The surface that the binder covers on this bacterial carboxymuconolactone decarboxylase-like domain-containing protein is built from helices and the loops beside them. It combines a patch of aliphatic side chains and prolines with exposed backbone and several charged groups. The binder is a 94-residue minibinder. All structures here are modeled, so every effect on binding is a prediction rather than a measurement.

Target sequence: MAHFPIQDYEHVTDPKVKAVYEEIRTELGFGMVPNLFKSMASNPDFLEASWKKFRSIILQGDVPRTIKEMIGVAISQANQSQYALQVHLHGLSALGISEEVLQMLVADFDNCPLPEREKAVIRFGLLAATKPRHLKDIHYQQLEELGLDSAEIFELITTANLFTEVNQYTDAIALEIDQL

Starting binder: MDEKTRRKLRRPAEILKENLSEEQIAELIRRLRAGEEATPEALGVKPPKGQFLLAKLISQLISRARKRGLKVEPNGRGKFPPEYIEEIEKILRS

This is the structural model for those sequences.
């Protein structure tokens, strides 16, 4: 059971929380508000800031959302973060990624049927999250040679940081898996 | 259409081109112009490579449209700028 209240939309009275929930419902693509955001509703300013950060990095960036969600799978797998893992897998399924690819992504990433360019990008995101001090000039140069510009590389770093924060937060509060 | 958007659409489209038939390309463009969802199932795109490449292109379209403040659903339903669709069609049929 989660350590903070999960506030369902029907019971929200704060107008800021209502407005943020409506944006999430419309823009995230699940047709509902994940428990991640519902757990923040007792702190309306924090909820709003958290949602806007998520939207800016994940939904509006220069790197395709499919790649960012796959980075999220890799990070959540490495951190054994079950809440976040399930949300990322659901998001990828909703984006059209087949169950076969999702199973390989989790169980055997190196043999996952993705192009090698995308695997290199996902590995960079994972490394940024799990061993950031191991990122060296050569890692950045490899991405540039694959055609990523500095804004895209910045997005990979911020994506990795955001999903790490989500893993830590949702694990720390024992957040229950959404009924998607 | 700015140069960054052209670049972001070009590469995914070039890669996808080699994984679609002419019939699949025509159906993709028709759906994009109509504001309809262009899923692997709807296009008859077989897993795993073709599905990934299609999802990547659609995700890039959504991302670029949203940076302009346009309302496009996360599944790709909605109206994309005609110039984006024209650029993609040009590449896919080149």
């Amino acid at each position: 059971m989660a350590h903070f209240p999960i506030q369902d939309y029907e019971h929200v009275t704060d107008p800021k929380v209502k407005a943020v929930y409506e944006e999430i419902r419309t823009e995230l693509g699940f047709g509902m508000v994940p428990n991640l955001f519902k757990s923040m509703a007792s702190n309306p300013d924090f909820l709003e800031a958290s949602w806007k950060k998520f939207r800016s990095i994940i939904l509006q960036g220069d790197v395709p959302r499919t790649i960012k969600e796959m980075i999220g799978v890799a990070i959540s797998q490495a951190n054994q973060s079950q809440y976040a893992l399930q949300v990322h897998l659901h998001g990828l399924s909703a984006l059209g990624i087949s169950e076969e690819v999702l199973q390989m992504l989790v169980a055997d990433f190196d043999n996952c049927p993705l192009p090698e360019r995308e695997k290199a990008v996902i590995r960079f995101g994972l490394l940024a999250a799990t061993k950031p001090r191991h990122l060296k000039d050569i890692h950045y140069q490899q991405l540039e040679e694959l055609g990523l510009d500095s804004a895209e590389i910045f997005e990979l770093i911020t994506t990795a940081n955001l999903f790490t924060e989500v893993n830590q937060y949702t694990d720390a509060i024992a957040l229950e898996i959404d009924q998607l | 259409m700015d140069e960054k958007t052209r670049r972001k659409l070009r590469r995914p489209a070039e890669i996808l081109k080699e994984n679609l038939s002419e019939e699949q390309i025509a159906e993709l463009i028709r759906r994009l112009r109509a504001g309809e969802e262009a899923t692997p199932e709807a296009l008859g795109v077989k897993p795993p490579k073709g599905q990934f490449l299609l999802a990547k292109l659609i995700s890039q379209l959504i991302s670029r449209a949203r940076k302009r403040g346009l309302k496009v659903e996360p599944n790709g339903r909605g109206k994309f700028p005609p110039e984006y669709i024209e650029e993609i069609e040009k590449i896919l049929r080149s």

The binder's third helix makes most of the initial contacts. Its Phe52 lies against target Ile67, Met70, Leu114, Pro115 and Glu118, while its Lys56, Ser59 and Gln60 gather around target Pro64. Binder Arg64 and Lys67, joined by Lys4 from the first helix, form salt bridges with target Asp62. Each mutant is made from, and compared with, the best design so far, called the parent.

With histidine in place of binder Phe52, predicted binding comes out weaker than for the parent. The mutant cannot be placed reliably on the target, so its contacts are unknown. A smaller, more polar ring probably suits this largely hydrophobic patch less well.

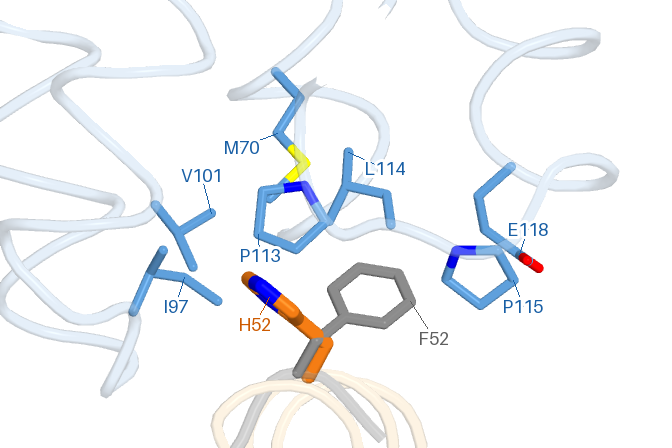
Histidine in place of Phe52, overlaid on the parent's pose near target Met70 and Leu114, with the old side chain gray, the new one orange and target residues blue. These views use one predicted model apiece and draw its polar contacts as dashes; the text follows the consensus of the predictions, so the two can differ.

With serine in place of binder Arg11 and tyrosine in place of binder Gln60, the modeled grip loosens greatly. In the parent, Arg11 sits near the like charge of target Arg117, and Gln60 rests on target Pro64. No dependable pose emerges for the mutant. Removing a repulsion should do little harm, which casts suspicion on the bulky tyrosine, though the two effects cannot be separated.

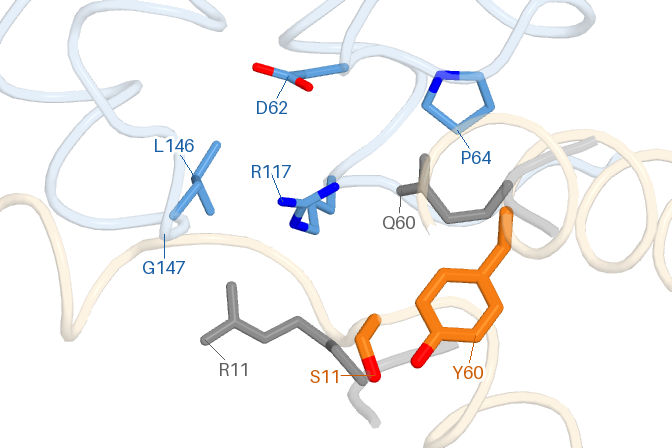
Serine in place of Arg11 and tyrosine in place of binder Gln60, overlaid on the parent's pose near target Arg117, Asp62 and Pro64.

Histidine in place of binder Pro47, together with glutamine in place of Ala55, sharply weakens predicted affinity. The loop proline only grazes target Ser98 and Glu100, as the third-helix alanine does target Thr66, Leu95 and Ile97. Glutamine may need more room than is available, but the mutant's position is too uncertain to show this.

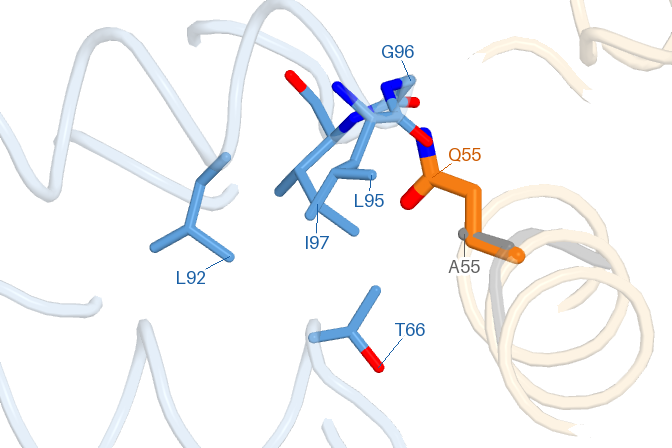
Glutamine in place of Ala55, overlaid on the parent's pose near target Thr66, Leu95 and Ile97.

Alanine in place of binder Pro48, with lysine in place of Ser59, counts as a predicted loss for binding. The original residues lean on target Pro113 and Pro64, respectively. Alanine offers less nonpolar surface, and lysine brings length and charge to a site held by a small residue. Either could matter, and no trustworthy pose distinguishes them.

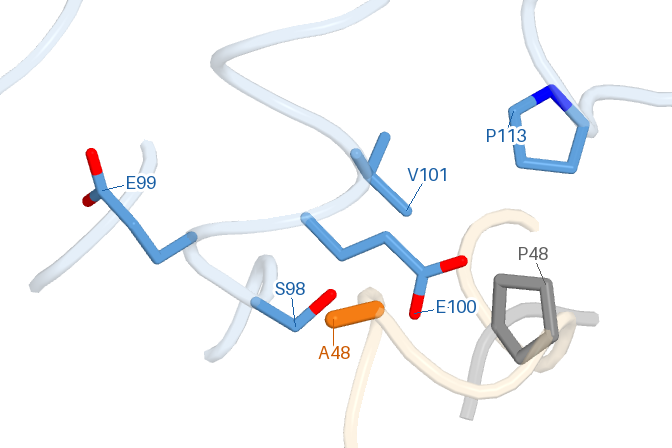
Alanine in place of Pro48, overlaid on the parent's pose near target Val101 and Pro113.

With glutamate in place of binder Ser63, computed binding comes out weaker. Serine hydrogen-bonds to the backbone of target Gly61, whereas the glutamate's contacts are unresolved. A longer, negative side chain plausibly forfeits that bond and sits poorly near target Asp62.

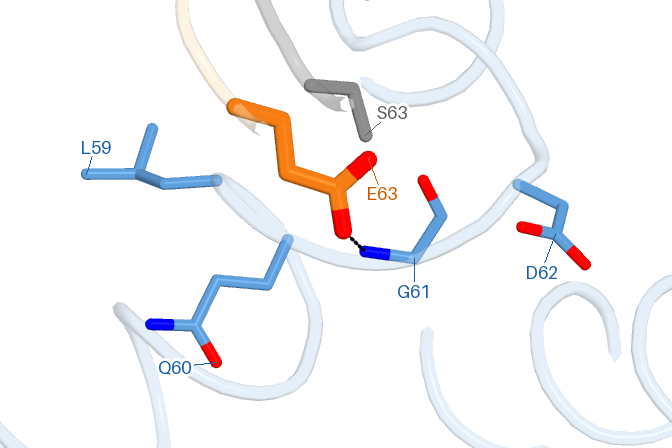
Glutamate in place of Ser63, beside target Gly61 and Asp62.

With glutamate in place of binder Arg11 and methionine in place of Leu53, the predicted grip tightens greatly. Glu11 turns the repulsion with target Arg117 into a salt bridge, and Met53 settles against target Pro115, which leucine scarcely reaches. Binder Pro48 also gains target Val101 and Met104, while binder Phe52 gives up target Ile67 and Pro115. Better charge pairing and better packing may both contribute, and this mutant becomes the parent.

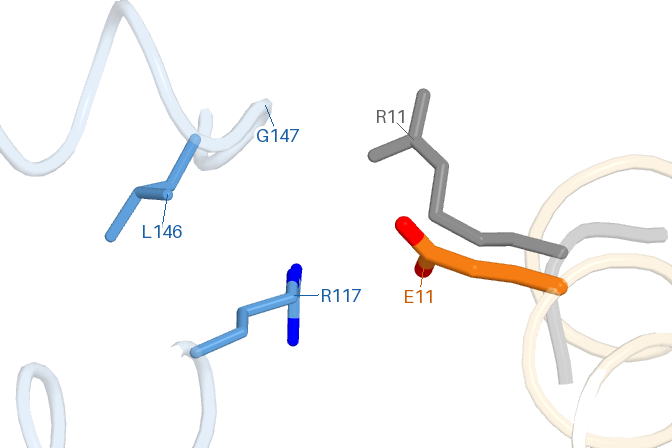
Glutamate in place of Arg11, near target Arg117, Leu146 and Gly147.

Glutamine in place of binder Arg66 greatly weakens modeled affinity. In the parent, this third-helix arginine hydrogen-bonds to the backbone of target Leu59, while glutamine only brushes target Glu27, Leu59 and Gln60. The shorter side chain apparently cannot span the gap. The distant bridge from binder Glu11 to target Arg117 also disappears.

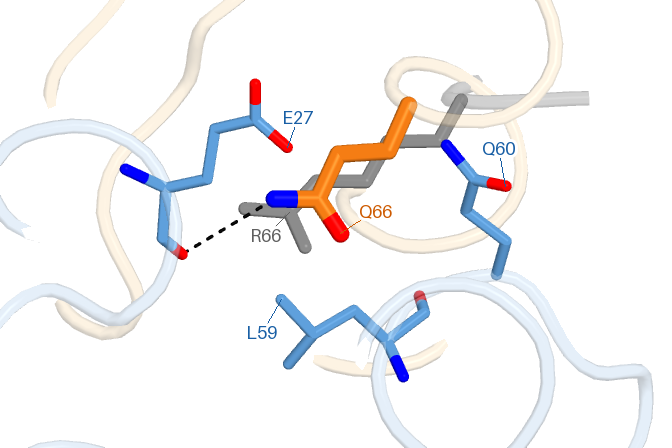
Glutamine in place of Arg66, near target Glu27, Leu59 and Gln60.

Aspartate in place of binder Glu11, with tryptophan in place of binder Gln60, amounts to a heavy predicted loss. The shorter acid does not keep the bridge to target Arg117. Tryptophan still touches target Pro64 but lacks glutamine's hydrogen bond to the backbone of target Asp62, which also loses its bridge to binder Lys4. These polar losses probably add up, in unknown shares.

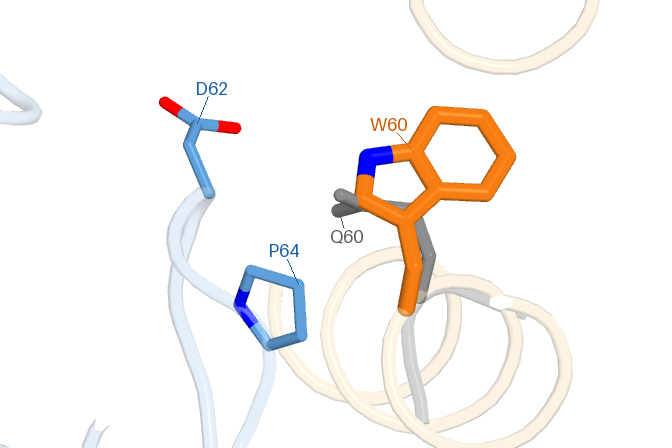
Tryptophan in place of binder Gln60, beside target Asp62 and Pro64.

With arginine in place of binder Phe52 and phenylalanine in place of Ser63, expected binding comes out far weaker. The parent's Phe52 now nestles among target Met70, Ile97, Val101, Pro113 and Leu114, a likely hostile setting for a charge. Phenylalanine at binder position 63 has no hydroxyl to offer target Gly61. Both explanations are inferences, since the mutant has no well-defined placement.

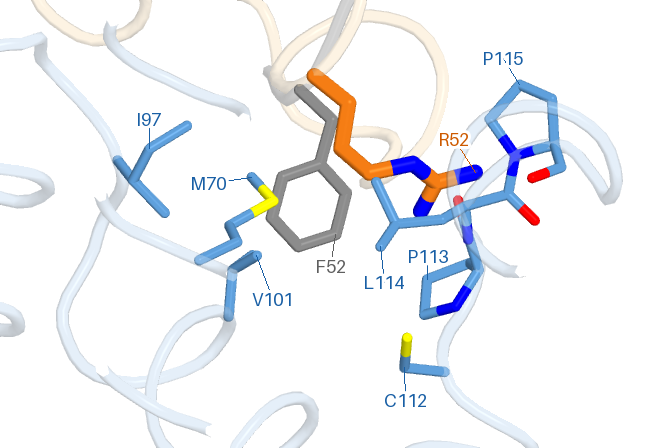
Arginine in place of Phe52, overlaid on the parent's pose among target Met70, Ile97, Val101 and Leu114.

With threonine in place of binder Glu11 and aspartate in place of Pro47, the computed grip loosens markedly. The bridge to target Arg117 goes, and neither residue at binder position 47 touches the target consistently. Nearby, binder Pro48 loses target Met104 and binder Phe52 loses target Val101. The cost may come from an uncompensated loss of the bridge, from a less rigid loop, or from both.

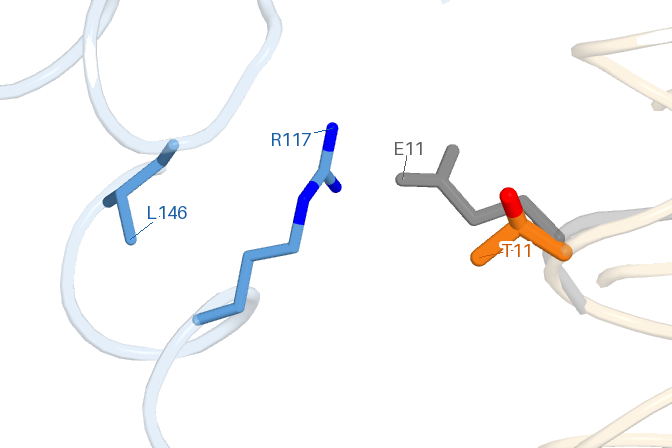
Threonine in place of Glu11, near target Arg117 and Leu146.

Tyrosine in place of binder Leu70 improves predicted affinity and is carried forward. Neither side chain at this loop position makes lasting contact with the target, so direct contacts do not explain the gain. Elsewhere, binder Glu41 acquires packing and a backbone-to-backbone hydrogen bond with target Gly96, which suggests an indirect effect.

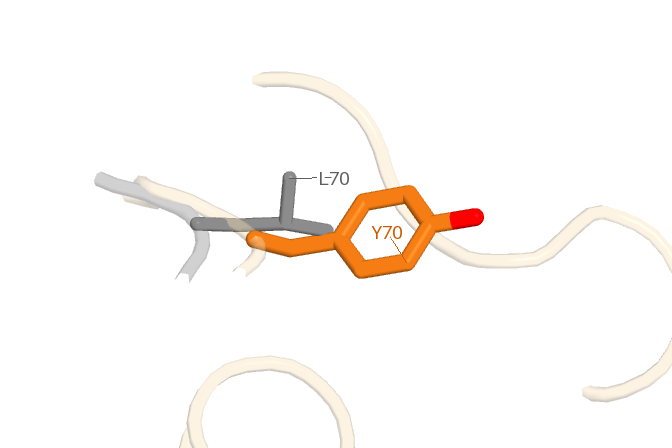
Tyrosine in place of Leu70, with no target residue near enough to draw.

Valine in place of binder Pro48 rates as a loss for modeled binding. Valine meets the same partners as proline, target Val101, Met104 and Pro113, but binder Phe52 loses touch with target Pro113. Proline's rigid ring may help set the start of the third helix in a way that hydrophobicity alone cannot.

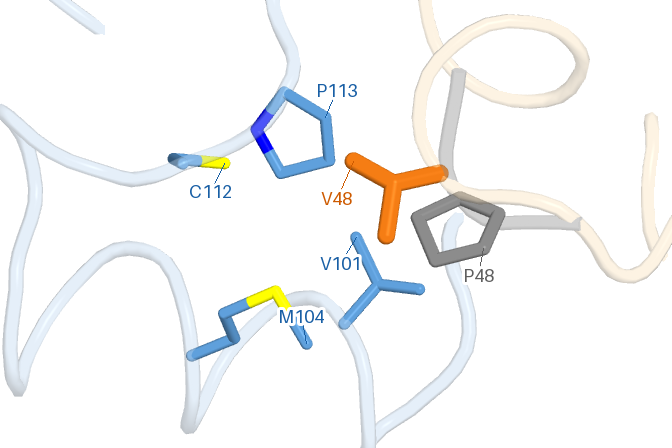
Valine in place of Pro48, beside target Val101, Met104 and Pro113.

With tyrosine in place of binder Ser59, predicted binding comes out much weaker. Serine lies against target Pro64 and Arg65. Tyrosine keeps both and adds hydrogen bonds to the backbone of target Gln60, Gly61 and Val63. However, binder Glu11 loses its salt bridge, and binder Thr39 parts from target Leu95 and Gly96. The large ring seems to win local contacts at the expense of the overall fit.

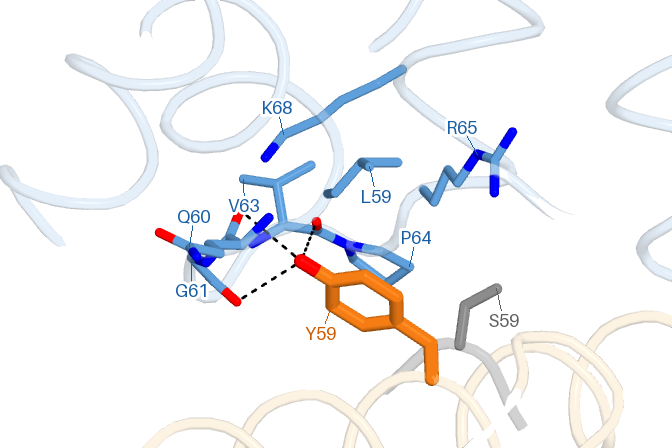
Tyrosine in place of Ser59, along target Gln60, Gly61, Val63, Pro64 and Arg65.

With glycine in place of binder Pro40, the expected grip loosens severely. Proline rests on target Gly96, whereas glycine holds no stable contact. Its binder neighbors suffer too, Thr39 losing target Leu95 and Glu41 losing its hold on target Gly96. Proline probably keeps this loop in a shape that matches the target.

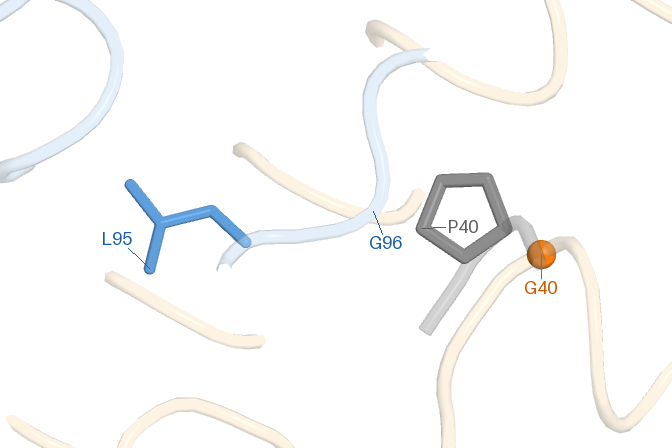
Glycine in place of Pro40, near target Leu95 and Gly96.

Asparagine in place of binder Lys4, combined with tryptophan in place of Gln51, greatly weakens computed affinity. Lysine's bridges to target Asp62 and Asp149 give way to a hydrogen bond with Asp62. Glutamine's hydrogen bonds to the backbone and side chain of target Ser98 are traded for added packing against target Ile97, Pro113 and Leu114, and binder Glu41 leaves target Gly96. The extra nonpolar contact apparently fails to repay these losses.

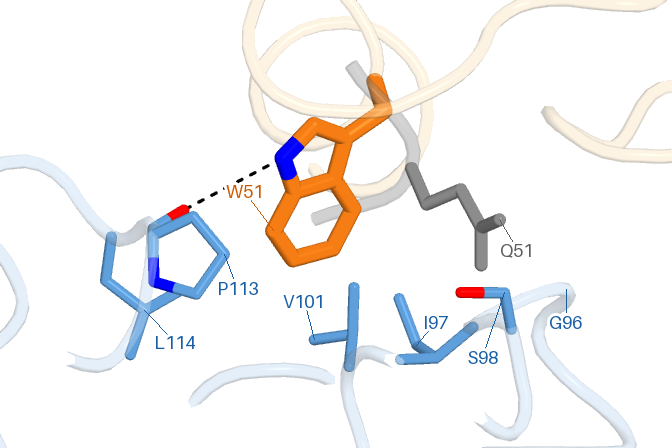
Tryptophan in place of Gln51, among target Ile97, Ser98, Val101, Pro113 and Leu114.

Valine in place of binder Glu11, with isoleucine in place of Lys56, counts as a predicted gain, and both mutations are kept. Valine hardly reaches target Arg117, and the bridge from Lys56 to target Glu118 is gone. Isoleucine, however, keeps target Pro64 and adds target Thr66 and Ile67, while binder Ala55 and Ser59 gain hydrogen bonds to target Thr66. A closer fit of the third helix probably outweighs the lost bridges, although neither mutation is tested alone.

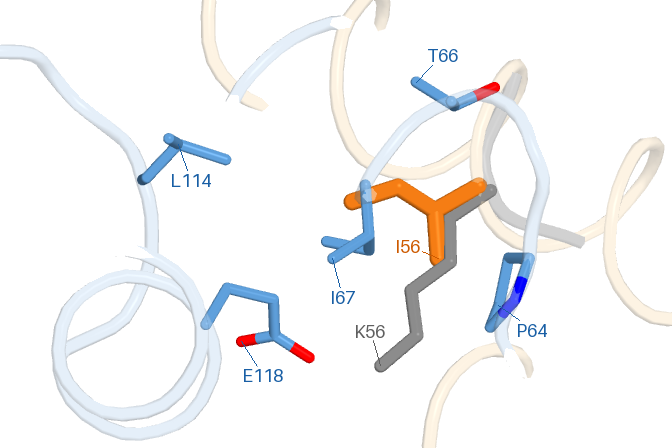
Isoleucine in place of Lys56, near target Pro64, Thr66, Ile67 and Glu118.

With proline in place of binder Lys49, modeled binding comes out about equal, and the parent is retained. Lysine skims target Pro113 and Pro115, while proline sits against Pro113. Binder Arg7 gains a hydrogen bond to the backbone of target Gly147, but binder Phe52 loses target Ile97, so the changes may cancel.

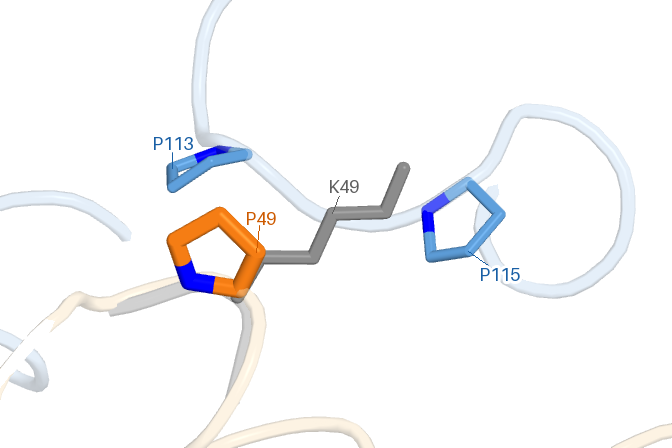
Proline in place of Lys49, beside target Pro113 and Pro115.

The best design overall has valine in place of Arg11, methionine in place of Leu53, isoleucine in place of Lys56 and tyrosine in place of Leu70. It is predicted to bind far better than the starting design, and its interface is modeled with confidence.

Final binder: MDEKTRRKLRVPAEILKENLSEEQIAELIRRLRAGEEATPEALGVKPPKGQFMLAILISQLISRARKRGYKVEPNGRGKFPPEYIEEIEKILRS

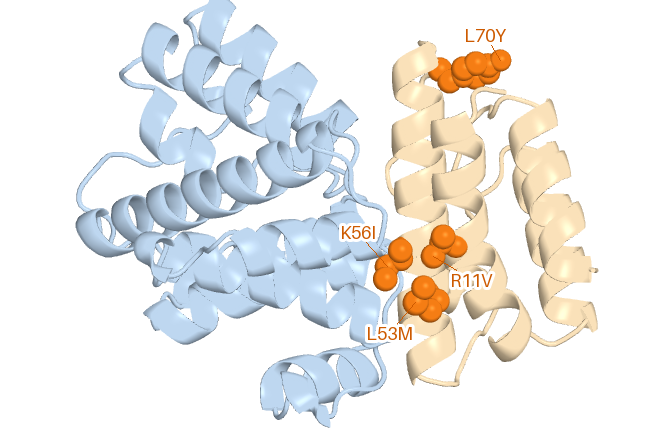
The final complex, with the target pale blue, the binder pale orange and side chains that differ from the start as orange spheres.

The predictions favor a binder whose third helix lays nonpolar side chains along this target: Pro48 against target Val101, Met104 and Pro113, Phe52 among target Met70, Ile97 and Leu114, Met53 on target Pro115, and Ile56 against target Pro64, Thr66 and Ile67. The last two are supported only as members of paired mutations. Around this core, the favored polar groups match their partners in reach. Binder Gln51 bonds to target Ser98, binder Ser59 to target Thr66, and binder Gln60, Ser63 and Arg66 to the backbone of target Asp62, Gly61 and Leu59, respectively. Binder Lys4, Arg64 and Lys67 supply positive charge around target Asp62. In the binder's loops, the models prefer Pro40 against target Gly96 and, for less obvious reasons, Tyr70.

The predictions disfavor polar or charged replacements for binder Phe52, large side chains at binder positions 59 and 63 and possibly at 51, 55 and 60, a shorter residue at 66, and loss of the prolines at 40 and 48. Positive charge at binder position 11, facing target Arg117, is probably best avoided, although a salt bridge there appears dispensable when the third helix fits closely.